# Designing a minibinder against the Opitutae GxxExxY protein

The target is a GxxExxY protein from Opitutae, shown here as a chain that may be only one domain of it.

Target sequence: MDEAEIEKLIYKVIGAAMTVHSKIGYGLREKTYERALVVELQHLGIQYSQQSSYPVIYRDVKVDEYIPDLEVEDAVIVDTKTIENIGDYELGQMLTYLRFTQKTTGLIINFKHPSLQWRKVTLTPS

Starting minibinder, 85 residues: QDIDEFLLEAVQEFLKKAREYRDDKEGMRRALRQFLYKLRKNGISLDELLQFIQQNGRLDDDDRDFFAEIYIENREEFFEFFFGR

Modelled complex:
């Protein structure tokens, strides 16, 4: 998937999240928003996986396994949050996820507040 | 040149027209194109527009919900405008 297609996909997912947030409001559990977003992606015909698994290897030993909450179209890692603010910790965590999954783009969506918040995170090669 | 004030006025004007043209596909399409052209002329990105729609406290919930509906229903026109050339 090229950069232009990934960019369109990001805004499709943001649109889906806007619909979820508008229809069910704020103040619910993080997992509720994750599940609602999945329903909306299904409604829109957007492919996703919640069961992708990525090994964490240190010195040739598998020490952990990362399973993203949501991976959209095999291209974008999506985290749903109900936190006060999307800050440096969440951005750094997403960068770590992008390195382990070898994806270039992630999206953090915060449903905590009356207004929807998001951050697009891009892992740029040096 | 207050970008939030510009966007508030532009979005509110657009939504008023969109409500008037709800059953008029050609009128709605013209109103949407005029709105998007105004945004381009002022250098507004899709991200800035969507952030404003979701985060500006002076839009009421009905306007926010209606814009979201229009965006979802017309997403290809938004994408062609912002990402096509």
């Amino acid at each position: 998937m090229d950069e232009a297609e990934i960019e369109k996909l990001i805004y499709k997912v943001i649109g889906a999240a806007m619909t979820v947030h508008s229809k069910i409001g704020y103040g619910l559990r993080e997992k509720t928003y994750e599940r609602a977003l999945v329903v909306e992606l299904q409604h829109l015909g957007i492919q996703y996986s919640q069961q992708s698994s990525y090994p964490v290897i240190y010195r040739d030993v598998k020490v952990d396994e990362y399973i993203p909450d949501l991976e959209v179209e095999d291209a974008v890692i999506v985290d749903t949050k109900t936190i006060e603010n999307i800050g440096d910790y969440e951005l750094g965590q997403m960068l770590t996820y992008l390195r382990f999954t070898q994806k270039t783009t992630g999206l953090i969506i915060n449903f905590k507040h009356p207004s929807l918040q998001w951050r697009k995170v891009t892992l740029t090669p040096s | 040149q207050d970008i939030d004030e510009f966007l508030l006025e532009a979005v509110q004007e657009f939504l008023k027209k969109a409500r008037e043209y709800r059953d008029d596909k050609e009128g709605m399409r013209r109103a949407l194109r005029q709105f998007l052209y105004k945004l381009r002329k002022n250098g507004i990105s899709l991200d800035e527009l969507l952030q404003f729609i979701q985060q500006n406290g002076r839009l009421d919930d009905d306007d926010r919900d209606f814009f979201a509906e229009i965006y979802i229903e017309n997403r290809e026109e938004f994408f062609e405008f912002f990402f096509g050339r």

Every structure and every outcome below is computed by a structural model, not measured; the effects are plausible, but nobody has verified them.

## Helix 4 beside Y11, G15 and M18

The first design makes one mutation to the starting binder, Y71L, on helix 4. It is predicted to be damaging. In the starting design, binder Y71 hydrogen-bonds to the backbone of target Y11 and rests against target G15. With leucine there, the model no longer settles on a clear placement of the binder. Leucine is greasy but cannot hydrogen-bond through its side chain, so the lost polar contact is a likely reason.

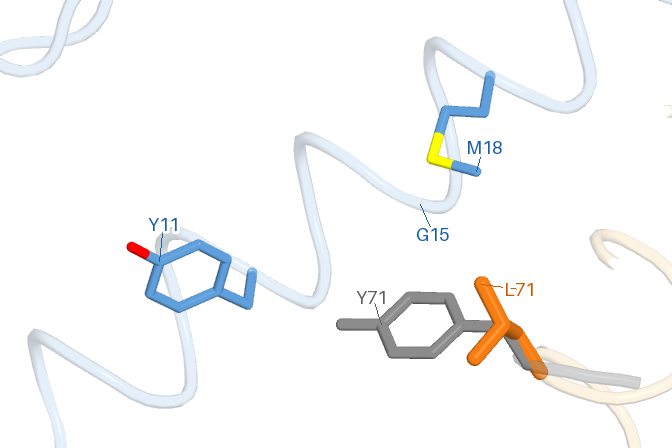
Close-up of Y71L laid onto the earlier design's pose, with the old side chain in gray, the new one in orange and target residues Y11, G15 and M18 in blue. Throughout, dashed lines are the polar contacts of just the one model drawn; only those that persist from model to model count as bonds in the text.

The next design also starts from the original binder and carries A68I, one helical turn before Y71. This mutation is predicted to be advantageous, and it becomes the running best. A68 makes only slight contact with target M18, whereas I68 lies firmly against it. Nearby, the backbone of binder Q54 gains a hydrogen bond to target S115, and Y71 shifts its packing from G15 to M18. The larger nonpolar side chain probably helps by covering more of the greasy methionine.

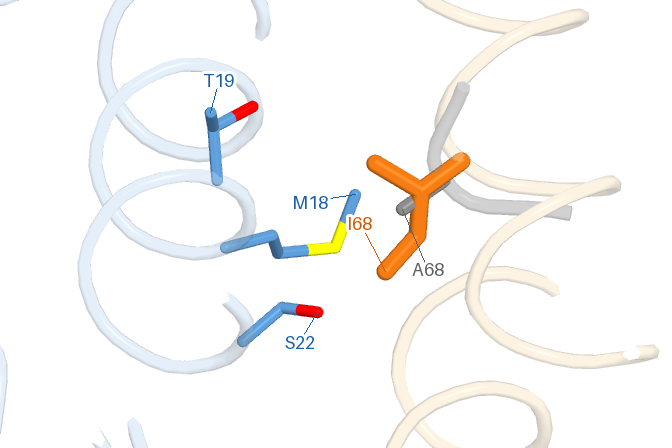
Close-up of A68I with target residues M18, T19 and S22.

## Helix 3 beside Y11 and W118

Two mutations now come together: L50F on helix 3 and F79Q on helix 4. The pair is predicted to be damaging. F50 keeps L50's contacts with target Y11 and W118 and adds M18. F79, however, had been packed against target K8, Y11 and K12, and Q79 only grazes them. Binder D47 also trades its hydrogen bond to W118 for a salt bridge with K120, while sitting close to the like-charged E7. The weakened packing at position 79 may explain the result, but the pair cannot be separated.

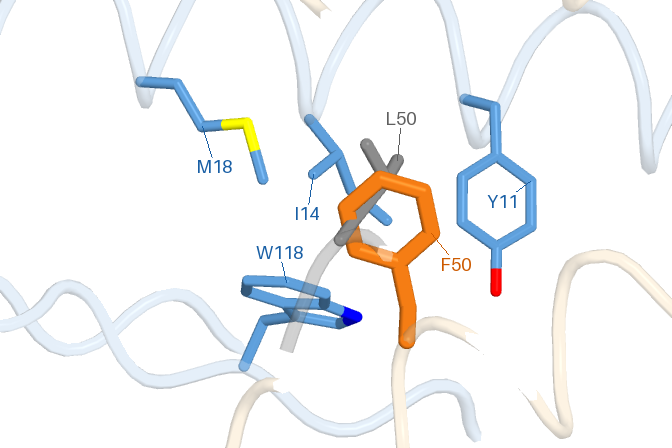
Close-up of L50F with target residues Y11, I14, M18 and W118.

Position 50 changes again in the next design, which combines L50N with E76F on helix 4. Together they are predicted to be severely damaging: the model finds no reliable placement for the complex. L50 had been packed against target Y11 and W118, while E76 had no lasting contact with the target. A polar asparagine is a poor match for the aromatic surroundings of position 50, which may contribute, though E76F could share the blame.

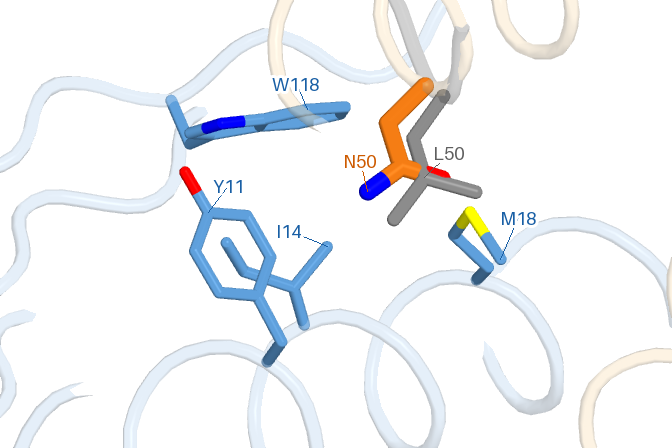
Close-up of L50N laid onto the earlier design's pose, with target residues Y11, I14, M18 and W118.

One helical turn earlier, L46F replaces one nonpolar side chain with a larger, aromatic one. It is predicted to be damaging. Both L46 and F46 pack against target Y11, and D47 even gains a salt bridge with K120. The listed contacts therefore do not explain the loss.

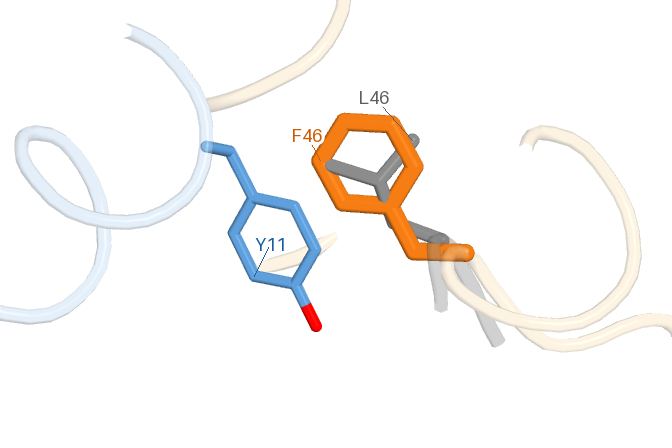
Close-up of L46F with target residue Y11.

The neighboring mutation, D47M, exchanges a charged side chain for a long, greasy one. This too is predicted to be damaging. D47 hydrogen-bonds to target Y11 and W118 and also packs against Y11. M47 touches more of the target, reaching Y11, I14 and W118, but its only remaining hydrogen bond to Y11 comes from its backbone. The extra nonpolar contact apparently does not make up for the polar contacts lost with aspartate.

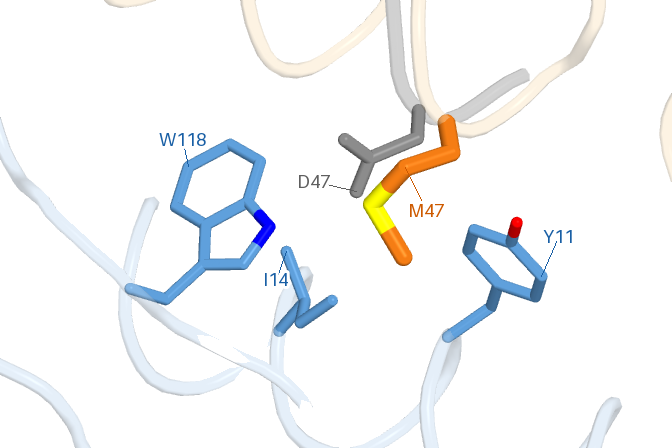
Close-up of D47M with target residues Y11, I14 and W118.

## Helix 4 from position 71 to 79

Back at position 71, Y71E puts an acid where the tyrosine was. It is predicted to be tolerated, ranking about level with the running best, which stays unchanged. E71 gives up the packing on target M18 but still hydrogen-bonds to Y11. Around it, binder R75 picks up contacts with Y11 and the backbone of G15, while D47 loses its contacts with Y11. Keeping a polar link to Y11 may be what lets glutamate stand in for tyrosine.

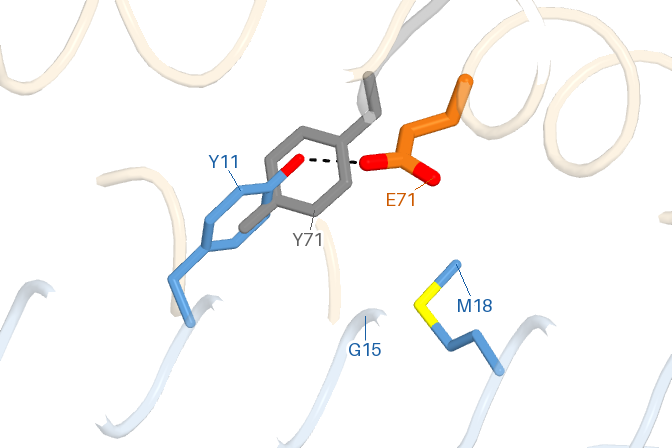
Close-up of Y71E with target residues Y11, G15 and M18.

The next design pairs R75V with F79Y, one turn apart on helix 4. The pair is predicted to be advantageous and becomes the running best. R75 had made only glancing contact with target K12 and L44; V75 packs against Y11 and K12. Y79 keeps F79's contacts with K8 and Y11, and exchanges K12 for E7. Elsewhere, L50 and I53 reach M18, although D47 loses its hydrogen bond to W118. Tyrosine keeps an aromatic ring while adding a polar hydroxyl, which plausibly suits a site that mixes Y11 with charged residues, but neither mutation can claim the gain alone.

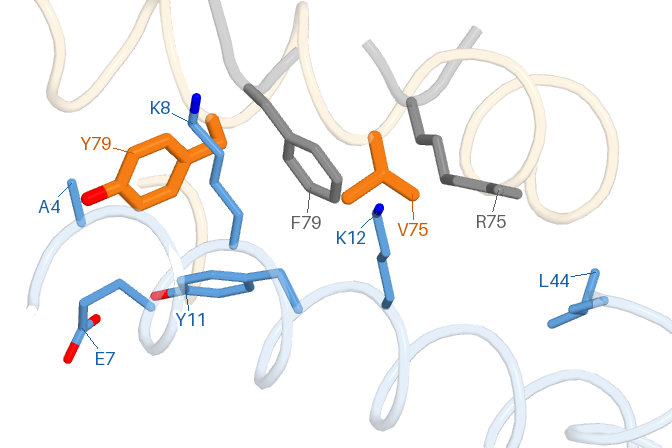
Close-up of R75V and F79Y with target residues A4, E7, K8, Y11, K12 and L44.

Between these positions, I72N swaps a nonpolar side chain for a polar one. It is predicted to be advantageous, and N72 joins the running best. I72 had packed against target G15 and L44. N72 leaves L44 but stays against G15, and adds hydrogen bonds to the backbone of G15 and to T19. Those new polar contacts are the likely source of the improvement.

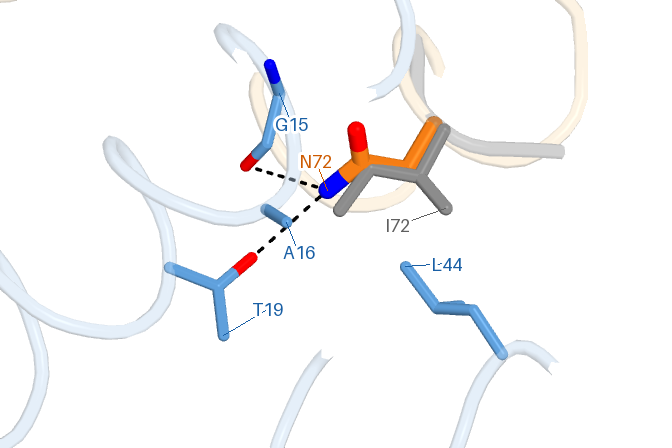
Close-up of I72N with target residues G15, A16, T19 and L44.

Position 72 is altered once more, as N72Q, together with D65Y near the start of helix 4. The combination is predicted to be damaging. Y65 still hydrogen-bonds to target S22, now to its backbone, and packs against it as well. Q72 keeps its contact with G15 and its hydrogen bond to T19, but loses the one to the G15 backbone. Glutamine has the same amide as asparagine on a longer side chain, so the amide may be less well placed; still, D65Y cannot be ruled out as a cause.

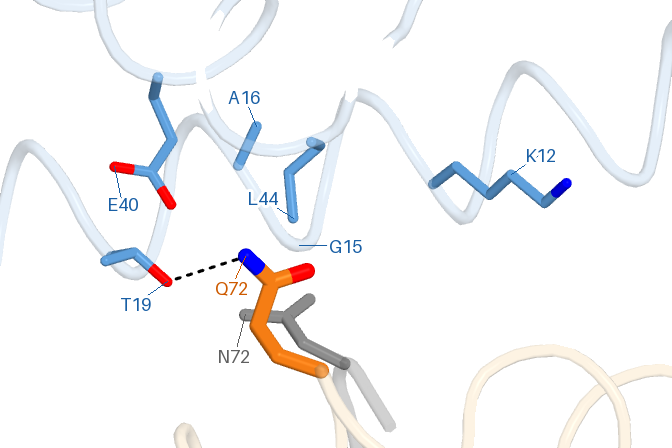
Close-up of N72Q with target residues K12, G15, A16, T19, E40 and L44.

## The two helices around Y11

The next design changes both helices, with L50Q on helix 3 and Y79H on helix 4. Together these are predicted to be severely damaging, and the model again cannot place the binder with confidence. In the running best, L50 packs against target Y11, M18 and W118, and Y79 against E7, K8 and Y11. Both mutations put a more polar side chain beside Y11, which may weaken the packing there, but how much each contributes is unknown.

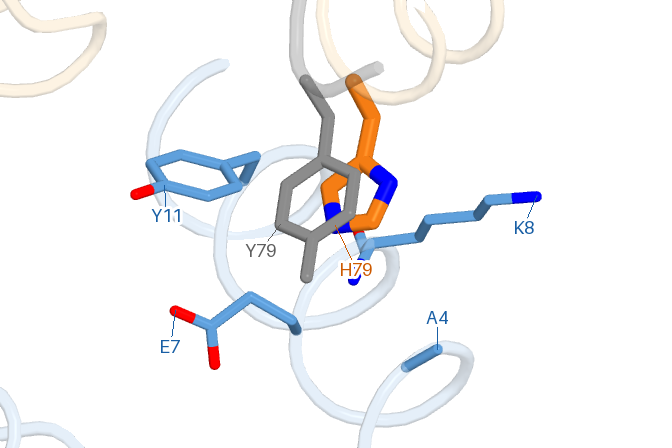
Close-up of Y79H with target residues A4, E7, K8 and Y11.

L46M, on helix 3, trades leucine for the more flexible methionine. It is predicted to be tolerated, with no real change in rank, and the running best keeps L46. Both side chains pack against target Y11. Their similar size and nonpolar character fit that result.

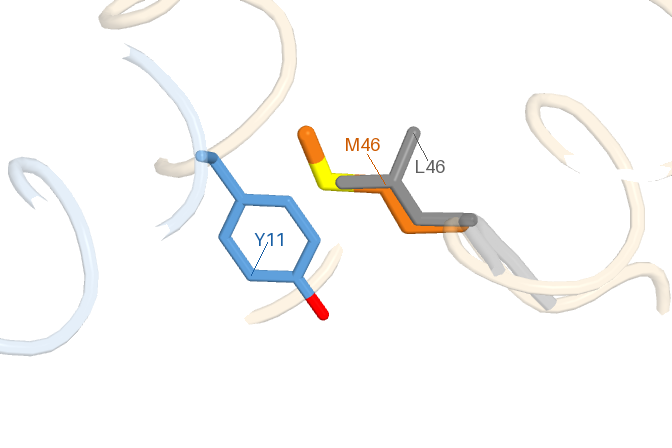
Close-up of L46M with target residue Y11.

## Helix 3 beside M18 and the 115–118 stretch

Near the end of helix 3, Q54M replaces a polar side chain with a nonpolar one. It is predicted to be advantageous and enters the running best. Q54 had packed against target M18, S115 and L116, with a backbone hydrogen bond to S115. M54 gives up S115, keeps M18 and L116, and adds H21. D47 also regains its hydrogen bond to W118 and forms a salt bridge with K120. A greasy side chain is a natural partner for M18 and L116, which probably accounts for part of the gain.

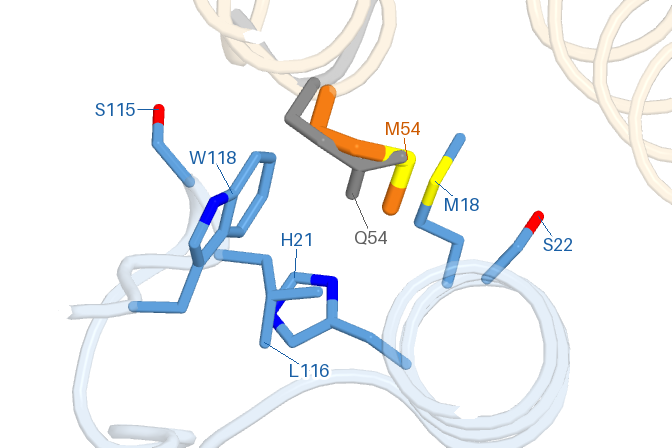
Close-up of Q54M with target residues M18, H21, S22, S115, L116 and W118.

L50E tests position 50 with no other mutation alongside it. It is predicted to be severely damaging. E50 still touches target Y11 and W118 but loses M18. The disturbance spreads to D47, which loses its packing on Y11, its hydrogen bond to W118 and its salt bridge with K120. A negative charge is likely to be costly in this largely nonpolar pocket.

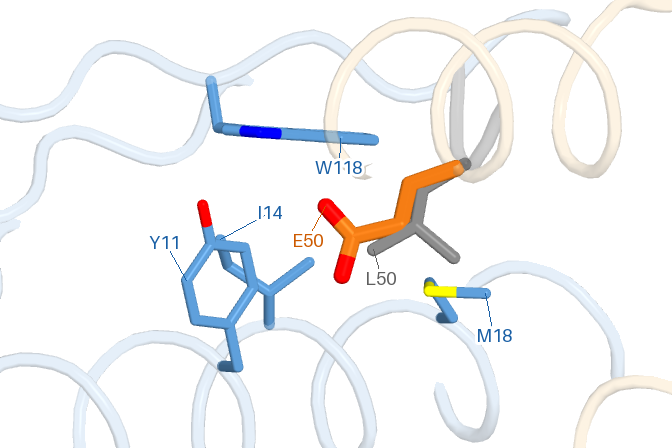
Close-up of L50E with target residues Y11, I14, M18 and W118.

## Acidic positions across the binder

E76D shortens an acidic side chain on helix 4. It is predicted to be tolerated, leaving the running best as it is. E76 forms a salt bridge with target K12, while D76 forms one with K8 instead. Either way the acid finds a lysine, which may be why the change matters so little.

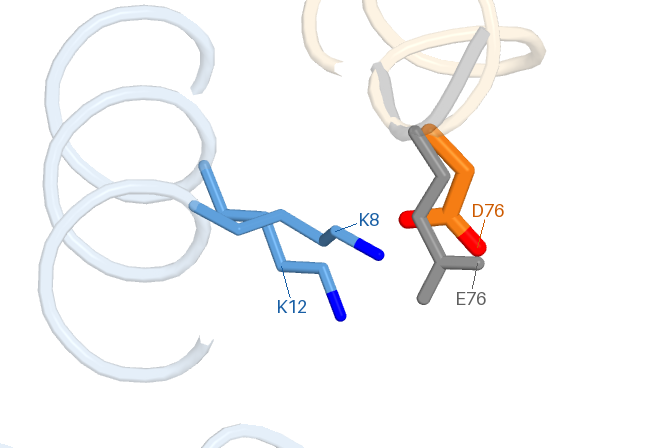
Close-up of E76D with target residues K8 and K12.

D23S removes a charge from a binder loop. The prediction is neutral, and the running best does not change. Neither D23 nor S23 has a lasting contact with the target, in keeping with the absence of any clear effect.

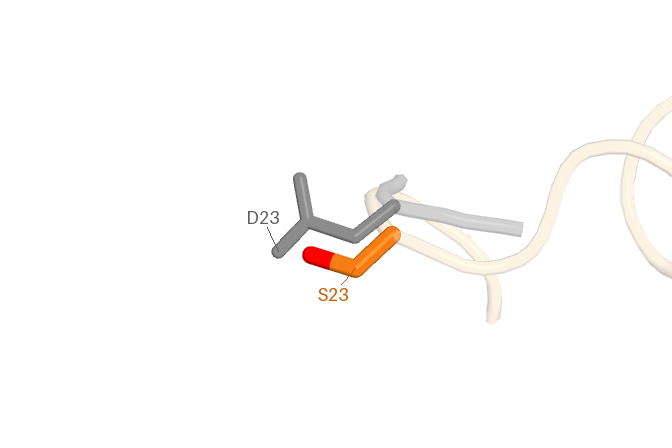
Close-up of D23S, with no target residue close enough to be drawn.

E48D shortens another acid, this time on helix 3. It too is predicted to be tolerated, with no meaningful shift in rank. Neither version has a steady contact with the target, so little at the interface depends on the choice.

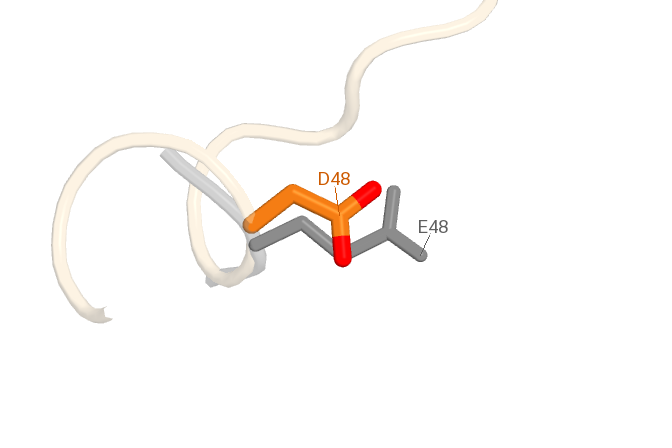
Close-up of E48D, with no target residue close enough to be drawn.

## The finished interface

The overall best design carries A68I, R75V, F79Y, I72N and Q54M. It is predicted to be a large improvement on the starting binder, and the model is confident of its interface.

Final design: QDIDEFLLEAVQEFLKKAREYRDDKEGMRRALRQFLYKLRKNGISLDELLQFIMQNGRLDDDDRDFFIEIYNENVEEFYEFFFGR

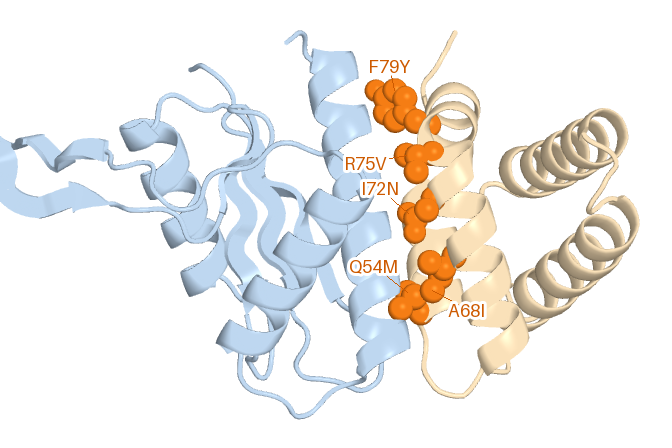
The whole final complex, with the target in pale blue, the binder in pale orange and the side chains that differ from the start as orange spheres.

## What this target wants from a binder

The predictions favor two binder helices closing around target Y11 and M18, with nonpolar packing at the center and well-placed polar contacts around it.

On helix 3, position 50 calls for a nonpolar side chain against Y11, M18 and W118. Glutamate alone is severely damaging there, and asparagine and glutamine each appear in designs that fail badly, though with a second mutation. Phenylalanine remains unresolved, since it was tried only alongside F79Q. Position 46 accepts leucine or methionine against Y11, but not phenylalanine. Position 47 favors aspartate, which can reach Y11, W118 and K120, over methionine. Position 54 favors methionine, next to M18, H21 and L116.

On helix 4, isoleucine at 68 covers M18. Position 71 wants a side chain that can hydrogen-bond to Y11: tyrosine and glutamate serve, while leucine does not. Asparagine at 72 suits G15 and T19; glutamine looks less suitable, with the doubt that D65Y came with it. Valine at 75 and tyrosine at 79 work well as a pair, though their separate merits are unknown. An acid at 76, of either length, can pair with K8 or K12.

What to avoid, then, is polarity or charge at position 50, and the loss of hydrogen bonds at 47 and 71 in exchange for grease. Positions 23 and 48, away from the target, leave more freedom, at least for the mild changes tried here.